# Side-chain replacements in an antibody against a lipocalin-like protein

The target is a lipocalin-like domain-containing protein from Planctomycetia.

Target sequence: MPAEFSNDASLVGCWRVEATDMIEGRTVSLIGGLPGEYVEFTDDGRYRVDLLDRRPSEGPFERVRSDFGPGLNFWIEGLESLITRCLYEIDGDSLTICIAGDYGPRPVAVRRDDDKLWCVKTFRRCERPRRRRK

Starting antibody Fv, numbered sequentially along each chain: VH: EVKLVESGGGLVKPGGSLKLSCAASGFTFSKYAMSWVRQTPEKRLEWVATIIPDGSLVYSLDSVKGRFTFFRDNARNTLYLQMSSLRSEDTAMYFCSRKKKFQGLDYWGQGTLVTVSS VL: DVLMTQTPLSLPVGLGDQASISCRSSQSLQDEDGTNWLEWYLQKPGQSPKLLIYKASNRASGVPDRFSGSGSGTDFTLKISRVEAEDLGVYYCFQTRHLPFTFGGGTKLEIK

Here is the predicted structure of the unmutated complex.
Amino acid sequence: MPAEFSNDASLVGCWRVEATDMIEGRTVSLIGGLPGEYVEFTDDGRYRVDLLDRRPSEGPFERVRSDFGPGLNFWIEGLESLITRCLYEIDGDSLTICIAGDYGPRPVAVRRDDDKLWCVKTFRRCERPRRRRK
Amino acid sequence: EVKLVESGGGLVKPGGSLKLSCAASGFTFSKYAMSWVRQTPEKRLEWVATIIPDGSLVYSLDSVKGRFTFFRDNARNTLYLQMSSLRSEDTAMYFCSRKKKFQGLDYWGQGTLVTVSS
Amino acid sequence: DVLMTQTPLSLPVGLGDQASISCRSSQSLQDEDGTNWLEWYLQKPGQSPKLLIYKASNRASGVPDRFSGSGSGTDFTLKISRVEAEDLGVYYCFQTRHLPFTFGGGTKLEIK
Repeated sequence: MPAEFSNDASLVGCWRVEATDMIEGRTVSLIGGLPGEYVEFTDDGRYRVDLLDRRPSEGPFERVRSDFGPGLNFWIEGLESLITRCLYEIDGDSLTICIAGDYGPRPVAVRRDDDKLWCVKTFRRCERPRRRRK
Repeated sequence: EVKLVESGGGLVKPGGSLKLSCAASGFTFSKYAMSWVRQTPEKRLEWVATIIPDGSLVYSLDSVKGRFTFFRDNARNTLYLQMSSLRSEDTAMYFCSRKKKFQGLDYWGQGTLVTVSS
Repeated sequence: DVLMTQTPLSLPVGLGDQASISCRSSQSLQDEDGTNWLEWYLQKPGQSPKLLIYKASNRASGVPDRFSGSGSGTDFTLKISRVEAEDLGVYYCFQTRHLPFTFGGGTKLEIK
């Protein structure tokens, strides 16, 4: 069943990466990067990534509903057909995102699965990091 | 009126270099992804690259990586393609085009001809 | 790379006839939301390509309603209900579902 658009406000805000699965040999989206790095989701559909050792970047996202829980889509502007599909869970200040690799189908559970190229990242809600000045 | 004008094409020997430009007007250039598409003498069309609106990411054919550098100057409304290590198979008419969000390449320039020949 | 195969390579038509052009892809162009990432372009003689159809079936702005696109997955069709002289040229399909993005080889629409 296709995912429907949603406005889950609980995703909005800043999140610090606590742990991340990486699937060796596969392209994995850099939502927030490595432990200690950050992502911000805005209510108007922009994510911002502040990577400690690289320049910050941003791009579009959308929140969706699915039969298996709340989902997240993101893509790179100009390449709107190449959608990274995610399923996520929020429990208080804890966020867990399951990311489908290789532009694959949305995960049906928030868990690692190497055969389906599902990668799990965990986050803790945080205050917005102070942006580095030019 | 949206307008795209390519320039910088010419005749060059294998291994040579050229810099192509695409001057944009009639729209807010910095809000659009831009693409390079080339057309071979056999009239085949080949997507070469797409550069995102702020210029920070480029997606391109593997065959041109390391030889072609794609960039844009949003202050000057100009898209650039720096070519080096040119090969005979790079001979083509090079078009710049504007990518309309969730659609396609809705405006194209007239093209600039690159000929790579001994 | 996704191979895009157009048939026929050349399509002679009389003015006012219906024309039908096929595009087949070596991989599905349909995403998980049911969207088919297939575009059609017309290149008139001496001109640059012009977007006609996006997402398989949507006409771009200013494209007459005699143009229609259909199909799903790997099999797509462009139809012109009544060919006019201004419709002559080469038609290309283009997929943006898989990198690298690839064009079909073209179908030349020409007078009988």

Every structure and binding outcome here is computed rather than measured.

## Step 1

With leucine in place of heavy-chain Lys101 and serine in place of light-chain Phe101, predicted recognition is poorer, so the starting design remains the incumbent, or best so far. Lysine only grazes target Glu77 and Glu80, whereas leucine packs against both, plus Pro60, Trp75 and Gly78. Serine, however, gives up phenylalanine's hold on target Leu79 and Leu82, and the pose shifts. Losing that hydrophobic contact may outweigh the gain, but neither replacement is isolated.

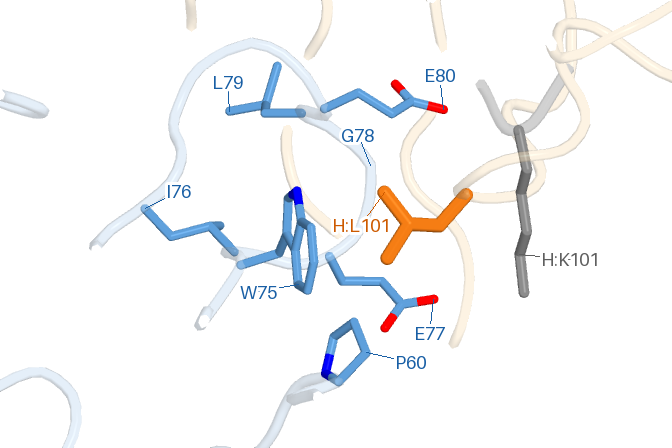
Leucine (orange) in place of heavy-chain Lys101 (gray), with target residues (blue) including Pro60, Trp75, Glu77 and Glu80. Each close-up shows one of several predicted models, with close polar atoms joined by dashes; the text goes by what most predictions agree on, which may be fewer bonds.

## Step 2

Should glutamate be put in place of heavy-chain Ile52, in CDR-H2, predicted recognition stays about the same. Both side chains pack against target Ile76, so that contact apparently does not require a purely hydrophobic partner. The incumbent keeps isoleucine.

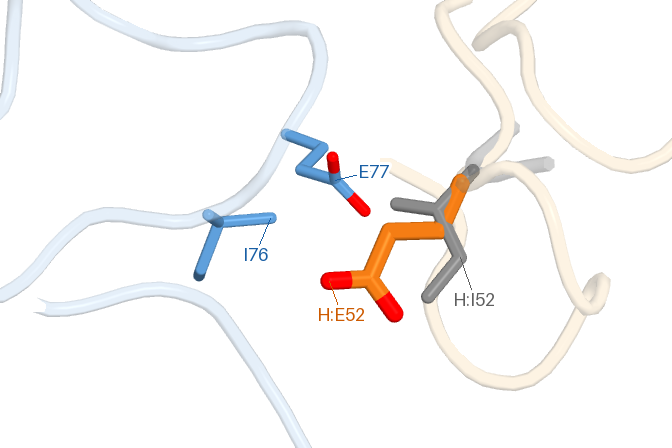
Glutamate in place of heavy-chain Ile52, with target Ile76 and Glu77.

## Step 3

Computationally, the binder carrying asparagine in place of heavy-chain Asp54 and glutamine in place of heavy-chain Tyr59 binds more favorably, and becomes the incumbent. Aspartate has no steady contact, while asparagine hydrogen-bonds to the backbone of target Pro56. Its amide can donate to a carbonyl, which a charged carboxylate cannot. Glutamine keeps tyrosine's contact with target Leu79 but releases Ile76. The new bond is a plausible explanation, though the credit belongs to the pair.

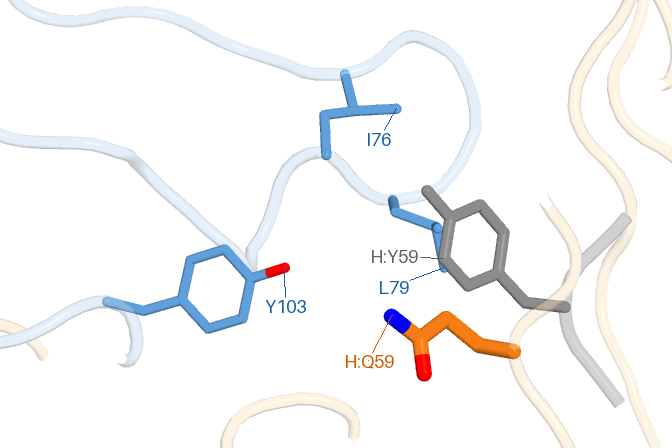
Glutamine in place of heavy-chain Tyr59, with target Ile76, Leu79 and Tyr103.

## Step 4

Due to asparagine in place of heavy-chain Ala33 and lysine in place of light-chain Arg97, the predicted interaction is severely undermined, and both are dropped. Alanine, in CDR-H1, just brushes target Glu77 and Gly78. Asparagine packs against Gly78 and hydrogen-bonds to its backbone, but heavy-chain Pro53, Gln59 and Lys99 lose their packing on the same target loop, perhaps through crowding. Light-chain position 97 stays peripheral with either residue.

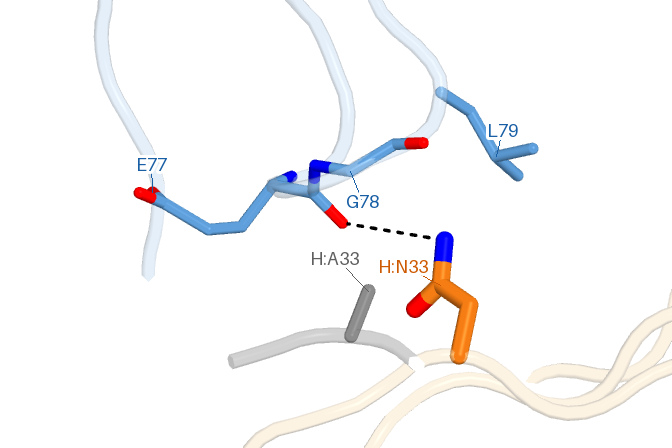
Asparagine in place of heavy-chain Ala33, with target Glu77, Gly78 and Leu79.

## Step 5

With tyrosine in place of heavy-chain Ala33 and leucine in place of heavy-chain Lys101, predicted recognition is far poorer, and the incumbent stands. The complex cannot be modelled reliably, so there are no new contacts to read. Since leucine was accommodated in step 1, suspicion falls on tyrosine, which may be too bulky for the space beside target Gly78.

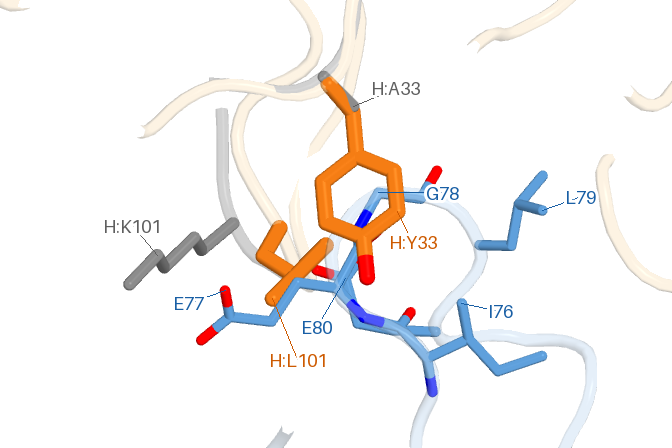
Tyrosine in place of heavy-chain Ala33 and leucine in place of heavy-chain Lys101, laid onto the earlier pose beside target Ile76 through Glu80.

## Step 6

Should methionine be put in place of heavy-chain Lys101, in CDR-H3, predicted recognition improves, giving a new incumbent. In the previous one, lysine forms a salt bridge with target Glu77 but lies near the like-charged target Arg46. Methionine instead packs against target Pro60, Glu77 and Glu80. A flexible, neutral chain probably suits this patch because it covers the proline ring and the glutamates' carbon stems without repelling the arginine. Heavy-chain Asn54 also gains a backbone hydrogen bond to target Arg55.

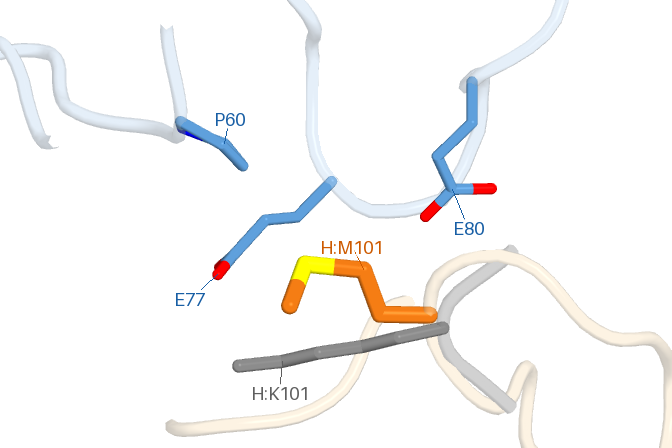
Methionine in place of heavy-chain Lys101, with target Pro60, Glu77 and Glu80.

## Step 7

Computationally, the binder carrying arginine in place of heavy-chain Ile52 and lysine in place of heavy-chain Met101 binds far less favorably, and is set aside. Arginine packs against target Ile76, which isoleucine by now only skims. Lysine forfeits methionine's packing, and heavy-chain Asn54 loses its bond to target Pro56. Undoing step 6 probably explains part of the decline, and the long arginine may also unsettle CDR-H2.

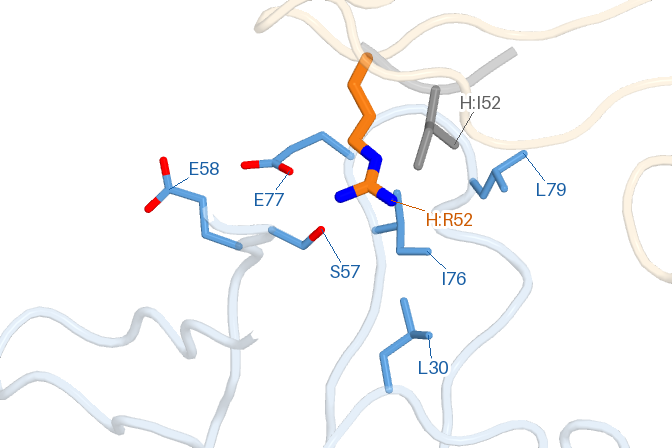
Arginine in place of heavy-chain Ile52, with target residues including Glu58, Ile76 and Glu77.

## Step 8

With serine in place of heavy-chain Lys31, in CDR-H1, the predicted interaction is essentially undisturbed. Lysine only grazes target Glu77 and serine has no steady contact, so there seems to be little to lose. The incumbent is retained.

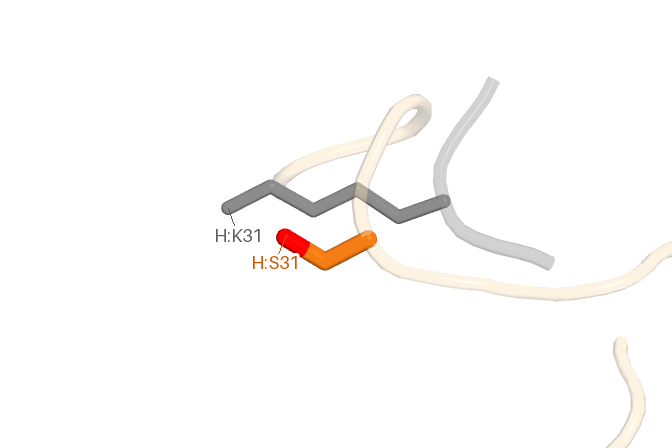
Serine in place of heavy-chain Lys31, with no target residue close enough to draw.

## Step 9

In the variant with leucine in place of heavy-chain Gly55, predicted recognition is far poorer, so glycine stays. Either residue makes only glancing contact with target Arg55, but the neighboring heavy-chain Asn54 loses its hydrogen bonds to target Arg55 and Pro56. Glycine permits backbone angles that are costly for leucine, and CDR-H2 may need them to position the asparagine.

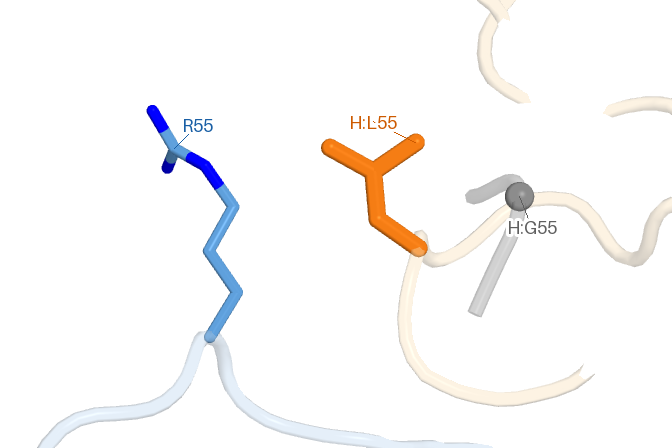
Leucine in place of heavy-chain Gly55, with target Arg55.

## Step 10

Should threonine be put in place of heavy-chain Ile52, predicted recognition improves, and this variant becomes the incumbent. Both residues lightly touch target Ile76 and Glu77, and threonine no longer reaches Leu79. Elsewhere, heavy-chain Ser56 gains packing on target Arg55, while heavy-chain Phe102 leaves target Pro60. The smaller side chain may let CDR-H2 settle differently, but the contacts do not clearly explain the gain.

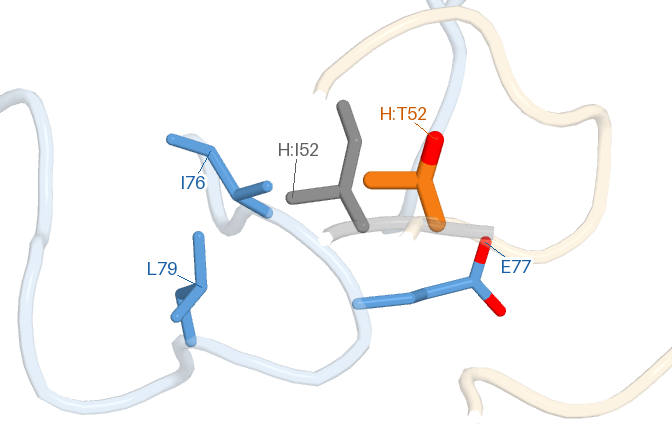
Threonine in place of heavy-chain Ile52, with target Ile76, Glu77 and Leu79.

## Step 11

Computationally, the binder carrying serine in place of heavy-chain Lys31 binds comparably to the new incumbent, which is kept. This time lysine has no steady contact and serine brushes target Glu77. Together with step 8, this suggests a position at the rim whose charge matters little.

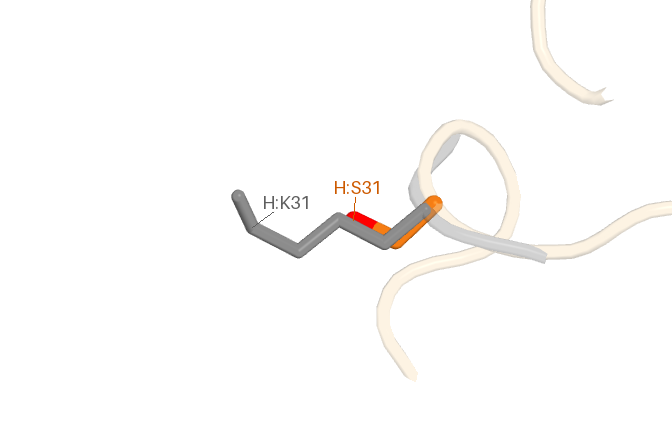
Serine in place of heavy-chain Lys31, with no target residue near enough to show.

## Step 12

Due to leucine in place of heavy-chain Ser56 and phenylalanine in place of light-chain Leu99, the predicted interaction is undermined, and neither is kept. Heavy-chain position 56 trades packing on target Arg55 for Pro56. In CDR-L3, phenylalanine keeps leucine's contact with target Leu82 and adds Leu79. The extra hydrophobic bulk may fit poorly, but the contacts do not reveal which replacement is responsible.

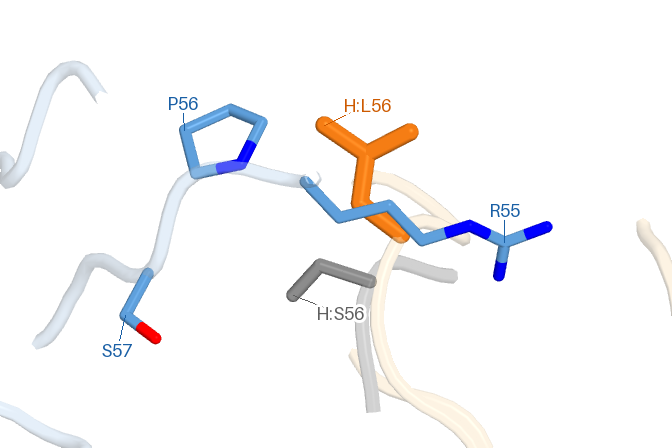
Leucine in place of heavy-chain Ser56, with target Arg55, Pro56 and Ser57.

## Step 13

In the variant with lysine in place of light-chain Arg97, predicted recognition is intact, and the incumbent stays. Both residues are positively charged and merely skim target Ser81 and Leu82. This replacement was part of step 4, so its neutrality here, although on a later design, points to heavy-chain Asn33 as the likely cause of that decline.

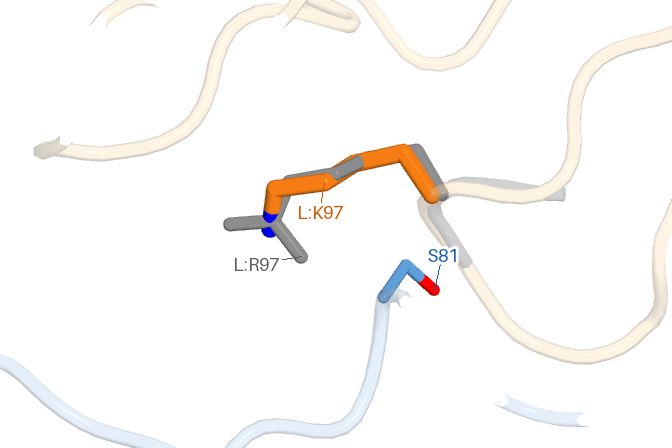
Lysine in place of light-chain Arg97, with target Ser81.

## Step 14

Should glycine be put in place of heavy-chain Pro53, predicted recognition deteriorates, so proline remains. Its ring packs against target Glu77, whereas glycine makes no steady contact. Proline also restricts the backbone, so the replacement may loosen CDR-H2 as well.

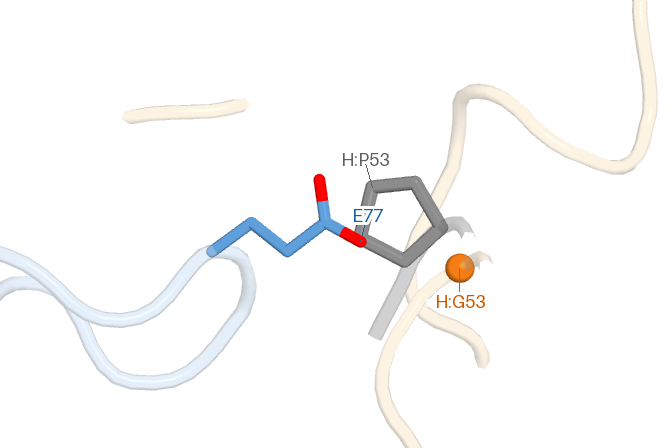
Glycine in place of heavy-chain Pro53, with target Glu77.

## Step 15

Computationally, the binder carrying serine in place of heavy-chain Pro53 binds less favorably than the incumbent, and is dropped. Serine exchanges proline's packing for a hydrogen bond to target Glu77, and heavy-chain Ala33 now packs on that glutamate. With both glycine and serine falling short, the ring's shape or rigidity seems worth more than the polar contact.

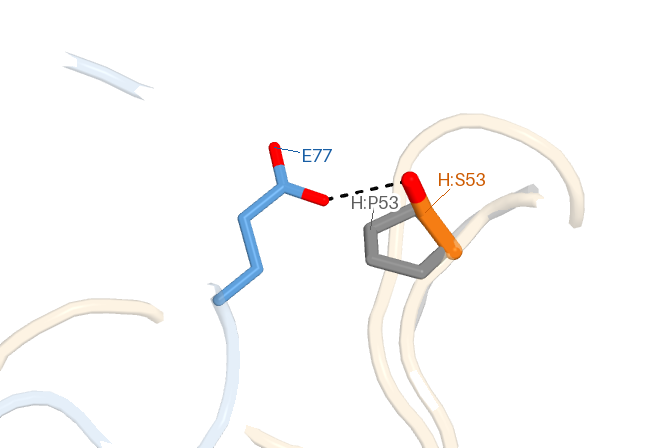
Serine in place of heavy-chain Pro53, with target Glu77.

## The resulting design

The best design is the incumbent from step 10, carrying heavy-chain Thr52, Asn54, Gln59 and Met101 with an unchanged light chain. Its interface is modelled with confidence, and it is predicted to bind far better than the starting antibody.

Final sequence: VH: EVKLVESGGGLVKPGGSLKLSCAASGFTFSKYAMSWVRQTPEKRLEWVATITPNGSLVQSLDSVKGRFTFFRDNARNTLYLQMSSLRSEDTAMYFCSRKKMFQGLDYWGQGTLVTVSS VL: DVLMTQTPLSLPVGLGDQASISCRSSQSLQDEDGTNWLEWYLQKPGQSPKLLIYKASNRASGVPDRFSGSGSGTDFTLKISRVEAEDLGVYYCFQTRHLPFTFGGGTKLEIK

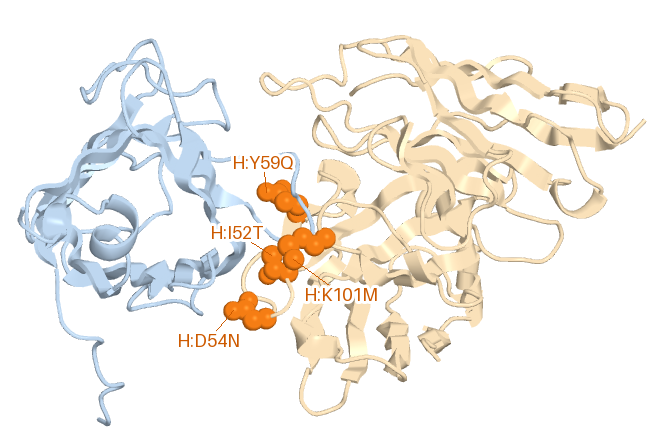
The final complex, with the target pale blue, the binder pale orange and the side chains that differ from the start as orange spheres.

## What this target wants from a binder

The predictions favor close packing along the target stretch from Trp75 to Leu82. Heavy-chain Phe102 lies against target Trp75, while heavy-chain Leu57 and Pro53 meet target Ile76 and Glu77 respectively. Light-chain Phe101 and Leu99 supply hydrophobic partners for target Leu79 and Leu82. At heavy-chain position 101, flexible, neutral methionine is preferred to lysine, despite the nearby glutamates.

Beside target Arg55 and Pro56, the predictions favor a CDR-H2 with small Thr52, rigid Pro53, hydrogen-bonding Asn54 and Gly55.

Several contacts in the final model were never tested by replacement. Heavy-chain Lys99 forms a salt bridge with target Glu80, and acidic light-chain Asp31, Glu32 and Asp33 pair with target Arg85. Light-chain Trp37 packs on target Glu80 and Ser81, and light-chain Thr96 makes a backbone hydrogen bond to that serine.

The predictions argue against replacing heavy-chain Pro53 or Gly55. Less directly, because these came in pairs, they disfavor enlarging heavy-chain Ala33, putting arginine at heavy-chain position 52 or removing the ring of light-chain Phe101. Heavy-chain position 31 and light-chain position 97 tolerate the replacements tried.